# Nanobody substitutions at the interface with Bacillus Immunity protein 30

The starting design is a 122-residue nanobody that sets all three CDR loops against a mostly helical surface of its target, Immunity protein 30 from Bacillus.

Target sequence: MLIDCVKEVISERVSIDPEDCFRIEHCWNKLTNLLSEDTQKTIEVLKELDEEQVLYVSEVFEDIAYNLQSQDYINELEKLEKKFPNLNLASFVETAKDFMN

Starting nanobody: QVQLVESGGGMVQPGGSLRLSCAASGFNSGPGAMSWVRRAPGKGPEWVSTIAWNGGFTYYADSVKGRFTISRDNAKNTLYLQMNSLKPEDTALYYCARVLLTDIRTPNAVYWGQGTQVTVSS

In silico complex, binder last:
């Protein structure tokens, strides 16, 4: 299941020492690849993530936006911003919009 | 509209220093990545350095490690490259670039500046 693969990569990302730039970059690439293939599947995954999981996926919102070029995806990011106001996602959502053509 | 404008290039002798600046406008200065890429005469683009995550992650090409320092000032929306111990082989047109996280150590970018010339010669 895509959701299980995504959660596994997030768990890996959470466990990485902040100074281990290369392992973190590897997780960014994995998340981006998993979530850039199908807009509807990506939206379904995003709806099932908890607050901590959304925080870490927000790191790659812009890369996914560039790859998908989908307004439906952007709309889901705006819903996540409202759903988790304590995460302060506004800048991540605005950055994702900057990569829409 | 995204705009990137480089400045600070010039002519300098070997061993000298220069500081490049890149003024950015038309996008948020959030957690995104910015790079310096250079193009020497007759050569293809060469990735130089990347800064991401508001300065939490910095990356350097092997050819410039220890000599160049990338930094950013998010309040001014400005990217910097401090270049020390310059060598003739550092002569190039230096571009500021806005990059995806999947391109943080490559010469690829979504947005480019016009470039600023650095010339290192006796």
């Amino acid at each position: 299941m895509l959701i299980d693969c995504v959660k596994e990569v997030i768990s890996e990302r959470v466990s990485i020492d902040p100074e281990d730039c290369f392992r973190i970059e590897h997780c960014w690439n994995k998340l981006t690849n998993l979530l850039s293939e199908d807009t509807q599947k990506t939206i379904e995954v995003l709806k099932e993530l908890d607050e901590e999981q959304v925080l870490y996926v927000s790191e790659v919102f812009e890369d996914i936006a560039y790859n998908l070029q989908s307004q439906d995806y952007i709309n889901e990011l705006e819903k996540l911003e409202k759903k988790f106001p304590n995460l302060n996602l506004a800048s991540f959502v605005e950055t994702a919009k900057d990569f829409m053509n | 509209q995204v705009q990137l404008v480089e400045s600070g290039g010039g002519m300098v002798q070997p061993g000298g220093s220069l500081r490049l600046s890149c003024a950015a406008s038309g996008f948020n200065s959030g957690p995104g990545a910015m790079s310096w890429v250079r193009r020497a005469p007759g050569k293809g683009p060469e990735w130089v350095s990347t800064i991401a995550w508001n300065g939490g992650f910095t990356y350097y090409a092997d050819s410039v490690k220890g000599r160049f320092t990338i930094s950013r000032d998010n309040a001014k929306n400005t990217l910097y490259l401090q270049m020390n111990s310059l060598k003739p082989e550092d002569t190039a047109l230096y571009y500021c670039a806005r990059v995806l996280l999947t391109d943080i150590r490559t010469p690829n970018a979504v947005y480019w500046g016009q470039g600023t010339q650095v010339t290192v010669s006796s």

CDR1 lies against the target's Phe92 and Asp98, while CDR2 reaches its Cys21, Ile24 and Trp28. CDR3 spans the site, forming salt bridges from binder Arg98 to target Glu62 and from binder Arg105 to target Glu25. Numbering runs sequentially along each chain, with no antibody scheme.

All structures and binding outcomes here are predictions, with no affinity measurements behind them. Each mutant is built on, and compared with, the best design so far, called the reference.

## R98I and I104R

In CDR3, Arg98 pairs with target Glu62 and touches Phe99, while the binder's Ile104 rests on target Glu25 and Trp28. Replacing both makes predicted affinity fall sharply, and no reliable pose emerges. Isoleucine cannot keep the salt bridge, but either substitution could be responsible.

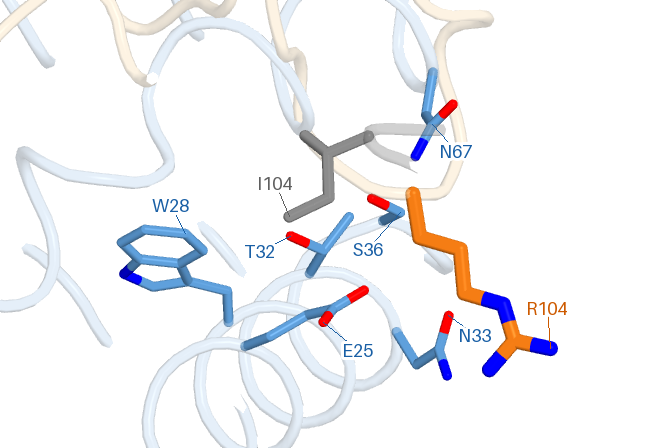
I104R laid onto the reference pose, with the old side chain gray, the new one orange, and target residues including Glu25 and Trp28 blue. In every panel, a dashed line is a polar contact in that particular model; the text goes by what most predictions agree on, which may be fewer bonds.

## A52V

Ala52 in CDR2 has no consistent contact with the target. With valine there, the modelled interaction gets stronger. Val52 reaches target Trp28, probably filling a small hydrophobic gap. Binder Tyr59 also gains a hydrogen bond to the backbone of target Cys21, although the binder's Trp53 loses contact with target Glu59 and Phe92. This mutant becomes the reference.

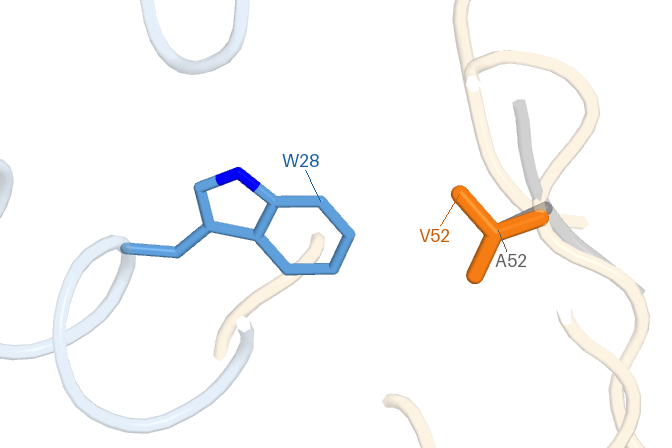
A52V beside target Trp28.

## L101W and R105S

Leu101 in CDR3 touches target Trp28 and Asp63, hydrogen bonding to the latter through its backbone. Binder Arg105 lies against target Phe22 and pairs with Glu25. The double mutant is strongly disfavored by the calculation and cannot be placed with confidence. Crowding by tryptophan and loss of the salt bridge are both plausible causes.

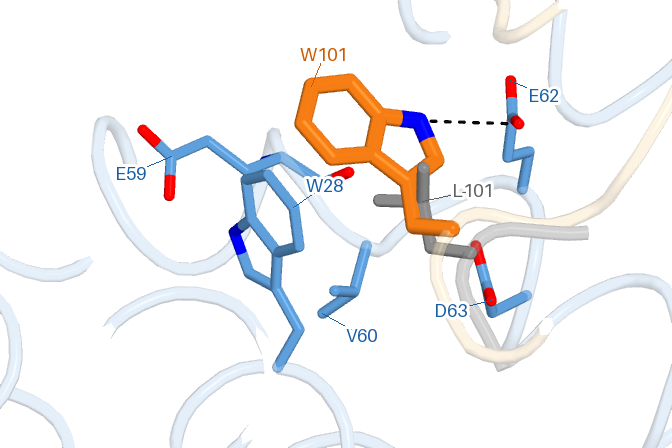
L101W among target Trp28, Glu59, Val60, Glu62 and Asp63.

## Y59W and R98K

Tyr59 in CDR2 touches target Cys21 and Phe22 and hydrogen bonds to the Cys21 backbone; binder Arg98 engages target Glu62 and Phe99. This mutant is inferior by the score. Lys98 keeps both partners, whereas Trp59 contacts target Cys21 and Trp28 without the hydrogen bond. The side chain of binder Thr102 also loses its bond to target Asp63. The missing bonds may explain the result, though neither substitution is tested alone.

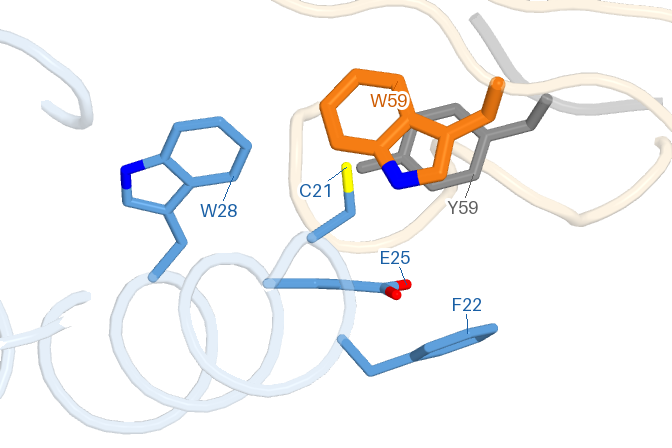
Y59W with target Cys21, Phe22, Glu25 and Trp28.

## R105Y

Here the only residue changed is CDR3's Arg105, the partner of target Phe22 and Glu25. Predicted affinity falls. Tyrosine touches Glu25 but has no charge to pair with it, which is the likely cost. Hydrogen bonds from binder Tyr59 and the Thr102 side chain disappear too.

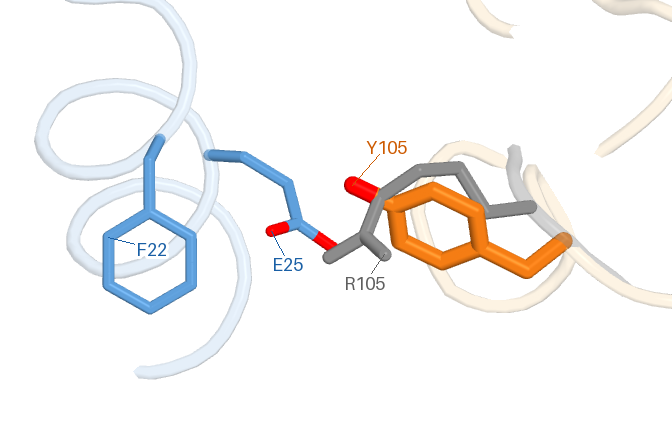
R105Y near target Phe22 and Glu25.

## L100F

Leu100 in CDR3 nestles among target Asp63, Tyr66 and Phe99. With phenylalanine, the modelled interaction gets much weaker. The ring keeps those neighbors and adds Glu62, but binder Thr102 and Tyr111 each lose a hydrogen bond, and binder Val110 leaves target Tyr66. The extra bulk probably displaces the surrounding loop.

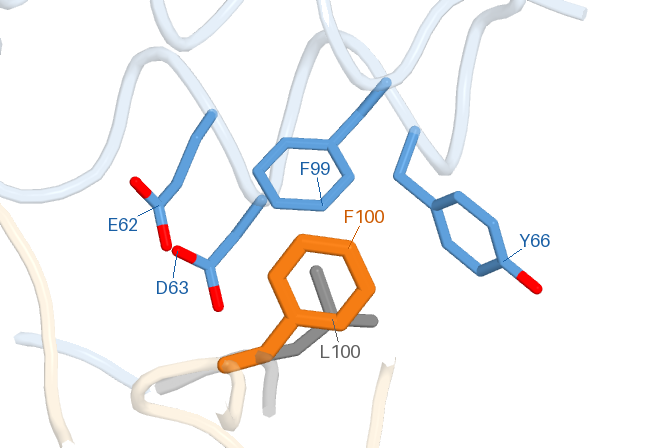
L100F among target Glu62, Asp63, Tyr66 and Phe99.

## L101R

This substitution puts a positive charge where CDR3's Leu101 meets target Trp28 and Asp63. The calculation disfavors it. Yet arginine keeps Trp28, forms salt bridges with target Glu62 and Asp63, and bonds to the Glu59 backbone. These contacts do not explain the result; stripping water from the charges may cost more than pairing them returns.

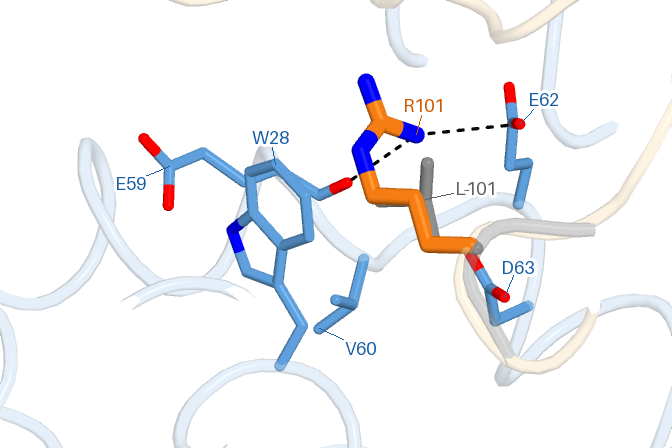
L101R with target Trp28, Glu59, Val60, Glu62 and Asp63.

## Y59M and R98L

Binder Tyr59 bonds to the backbone of target Cys21, and binder Arg98 pairs with target Glu62. The mutant is far inferior by the score, with no dependable pose. Both replacements are nonpolar, so losing either polar interaction, or both, could account for this.

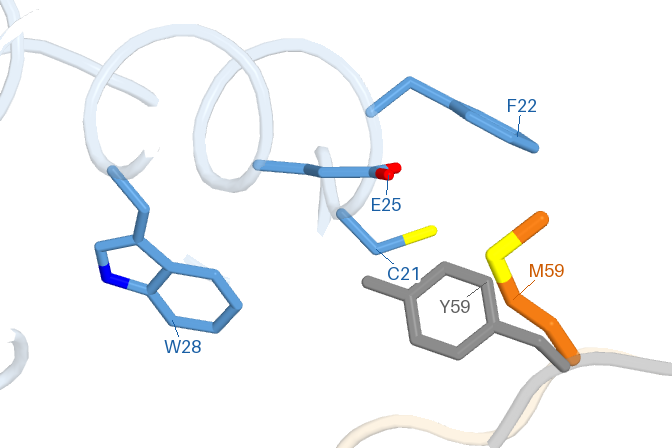
Y59M laid onto the reference pose, near target Cys21, Phe22, Glu25 and Trp28.

## F27R and R105K

Phe27 in CDR1 leans on target Asp98, and Arg105 in CDR3 holds target Phe22 and Glu25. Predicted affinity drops steeply, and the binding geometry becomes uncertain. Lysine keeps the charge but lacks arginine's reach and flat end group. That may matter, although F27R could also contribute.

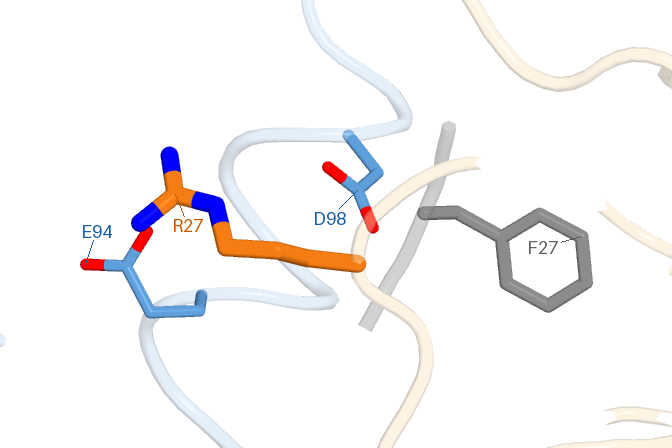
F27R laid onto the reference pose, beside target Glu94 and Asp98.

## R105W

Tryptophan takes the place of binder Arg105, which lies along target Phe22 and forms a salt bridge with Glu25. The modelled interaction gets weaker. The indole ring still meets Phe22, but the salt bridge is gone, as are the hydrogen bonds from binder Tyr59 and the Thr102 side chain. Binder Phe57 also parts from target Cys21. As with tyrosine, aromatic surface seems a poor exchange for the charge pair.

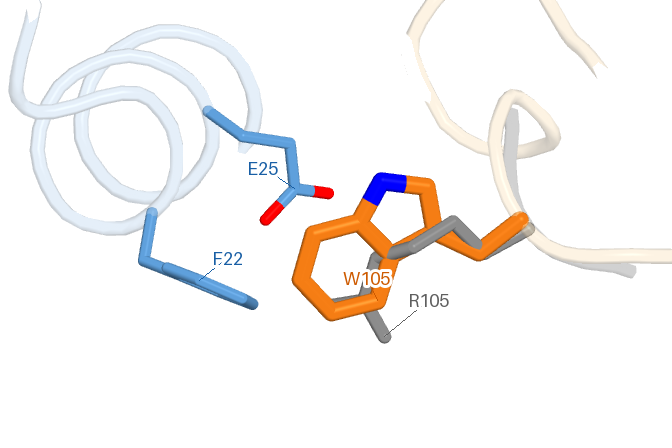
R105W near target Phe22 and Glu25.

## F27D

Binder Phe27, which touches target Asp98, now becomes an acid itself. Predicted affinity is about unchanged, and the reference stays. Asp27 makes no persistent contact, suggesting that the ring contributes little. That tolerance points toward R105K as the trouble in the earlier pair, though arginine at position 27 need not behave like aspartate.

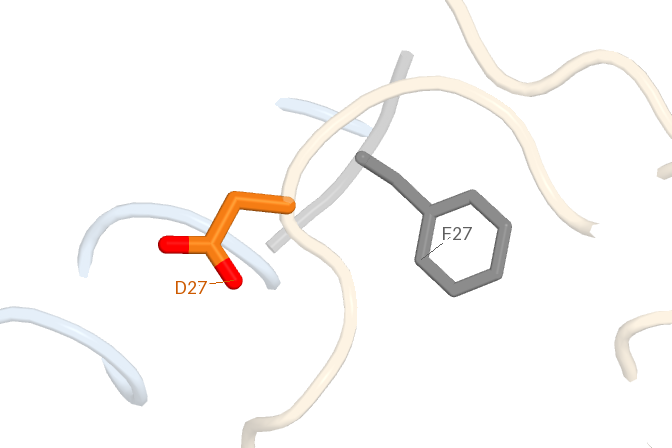
F27D with the reference binder laid onto the mutant's pose, and no target residue near enough to draw.

## G32H

Gly32 in CDR1 only grazes target Glu62, and histidine adds a ring where there was no side chain. The calculation has no real preference, so the substitution is not carried forward. His32 is likewise only in marginal contact with Glu62, which may be why it matters so little. Binder Trp53 picks up contacts with target Trp28 and Glu59, to no evident benefit.

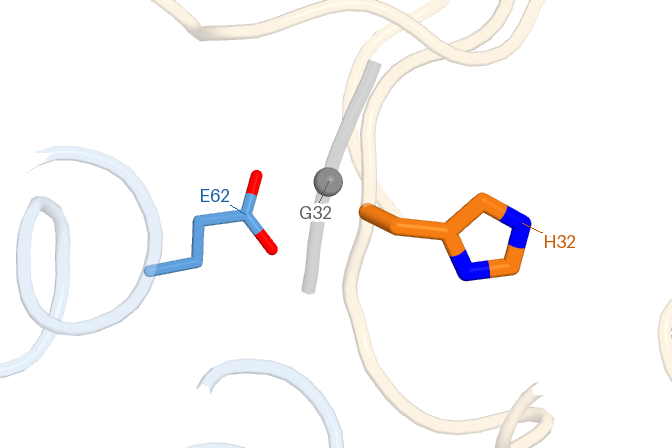
G32H near target Glu62.

## N28T and G55L

Asn28 in CDR1 touches target Glu94 and hydrogen bonds through its backbone to target Asp98, while Gly55 in CDR2 has no regular partner. With threonine and leucine in their places, predicted affinity rises, and both enter the reference.

Thr28 keeps the old contacts, reaches target Thr95 and adds a side-chain hydrogen bond to Asp98. Nearby, binder Pro31 also meets Thr95. Leu55 settles against target Trp28, giving its ring more nonpolar cover. Either the new bond or the extra packing could explain the gain, and this mutant cannot separate them.

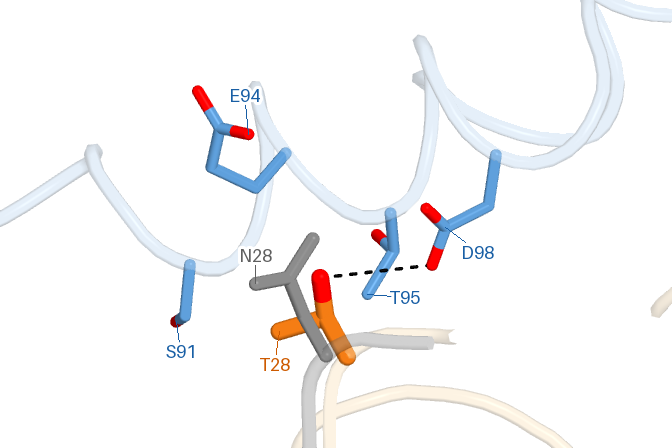
N28T with target Ser91, Glu94, Thr95 and Asp98.

## P31I and I104L

Pro31 in CDR1 sits against target Ser91, Phe92 and Thr95. In the current reference, CDR3's Ile104 touches only target Glu25. The double mutant is superior by the score and becomes the reference.

Ile31 has the same neighbors as the proline, while Leu104 keeps Glu25 and also reaches target Trp28. Leucine's different branching may suit that ring, and isoleucine may fit the helix surface more snugly or relax the CDR1 backbone. Neither substitution can be credited alone.

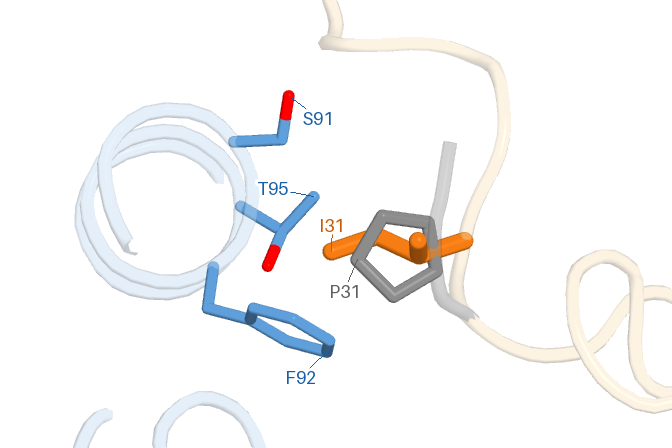
P31I against target Ser91, Phe92 and Thr95.

## L55D and R105G

Binder Leu55, which covers part of target Trp28, becomes aspartate, and binder Arg105, the partner of target Phe22 and Glu25, becomes glycine. The calculation heavily disfavors this mutant. Neither new residue holds a contact with the target. Binder Thr28 and Ile31 also lose target Thr95, and binder Tyr59 loses target Phe22. Giving up both packing and a salt bridge is the likely cause, and making the binder more negative near an acidic surface may add to it.

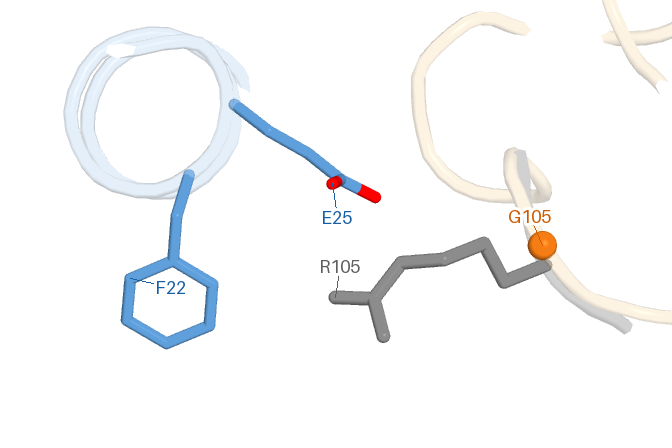
R105G near target Phe22 and Glu25.

## F57R and R98L

Phe57 in CDR2 rests on a nonpolar patch formed by target Cys21, Ile24 and Trp28, while Arg98 in CDR3 engages target Glu62 and Phe99. Predicted affinity falls a long way, and the nanobody has no trustworthy placement. One substitution brings a charge to a hydrophobic surface and the other removes the partner of an acid, so either mismatch could be to blame.

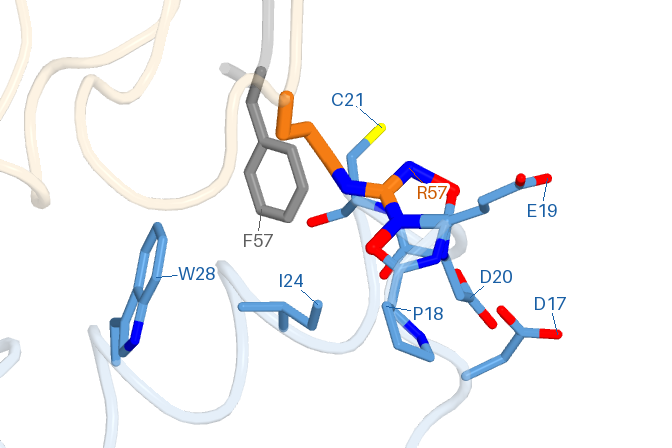
F57R with target residues including Cys21, Ile24 and Trp28.

## The final design and what the target wants

The best design overall carries N28T, P31I, A52V, G55L and I104L. It is far superior to the start by the score, and its interface is predicted with confidence.

Final nanobody: QVQLVESGGGMVQPGGSLRLSCAASGFTSGIGAMSWVRRAPGKGPEWVSTIVWNLGFTYYADSVKGRFTISRDNAKNTLYLQMNSLKPEDTALYYCARVLLTDLRTPNAVYWGQGTQVTVSS

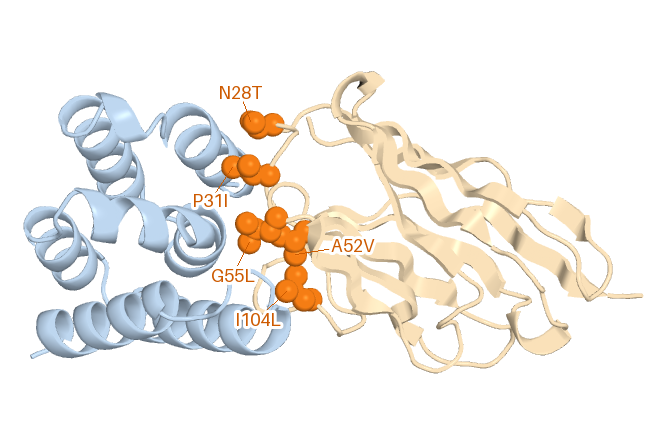
The whole final complex, with the target pale blue, the nanobody pale orange, and side chains that differ from the start as orange spheres.

The predictions favor a binder that surrounds target Trp28 with nonpolar side chains, here Val52, Leu55, Phe57, Leu101 and Leu104. Every mutant that becomes the reference adds a contact with that residue. They also favor arginines at binder positions 98 and 105, paired with target Glu62 and Glu25. The evidence is more direct for Arg105, since Arg98 is only ever changed alongside another residue.

Hydrogen bonds complete the preferred interface: binder Thr28 and Tyr111 to target Asp98, binder Tyr59 to the backbone of target Cys21, and binder Thr102 and the Leu101 backbone to target Asp63. Aliphatic side chains cover the other aromatic patches, with binder Ile31 on target Phe92 and binder Leu100 on target Tyr66 and Phe99.

On the binder, the calculations argue against phenylalanine at 100, arginine at 101 and aromatic replacements for Arg105. With less certainty, they also discourage charges at 55 or 57 and nonpolar residues at 98. Aspartate at 27 and histidine at 32 are tolerated but bring no predicted gain.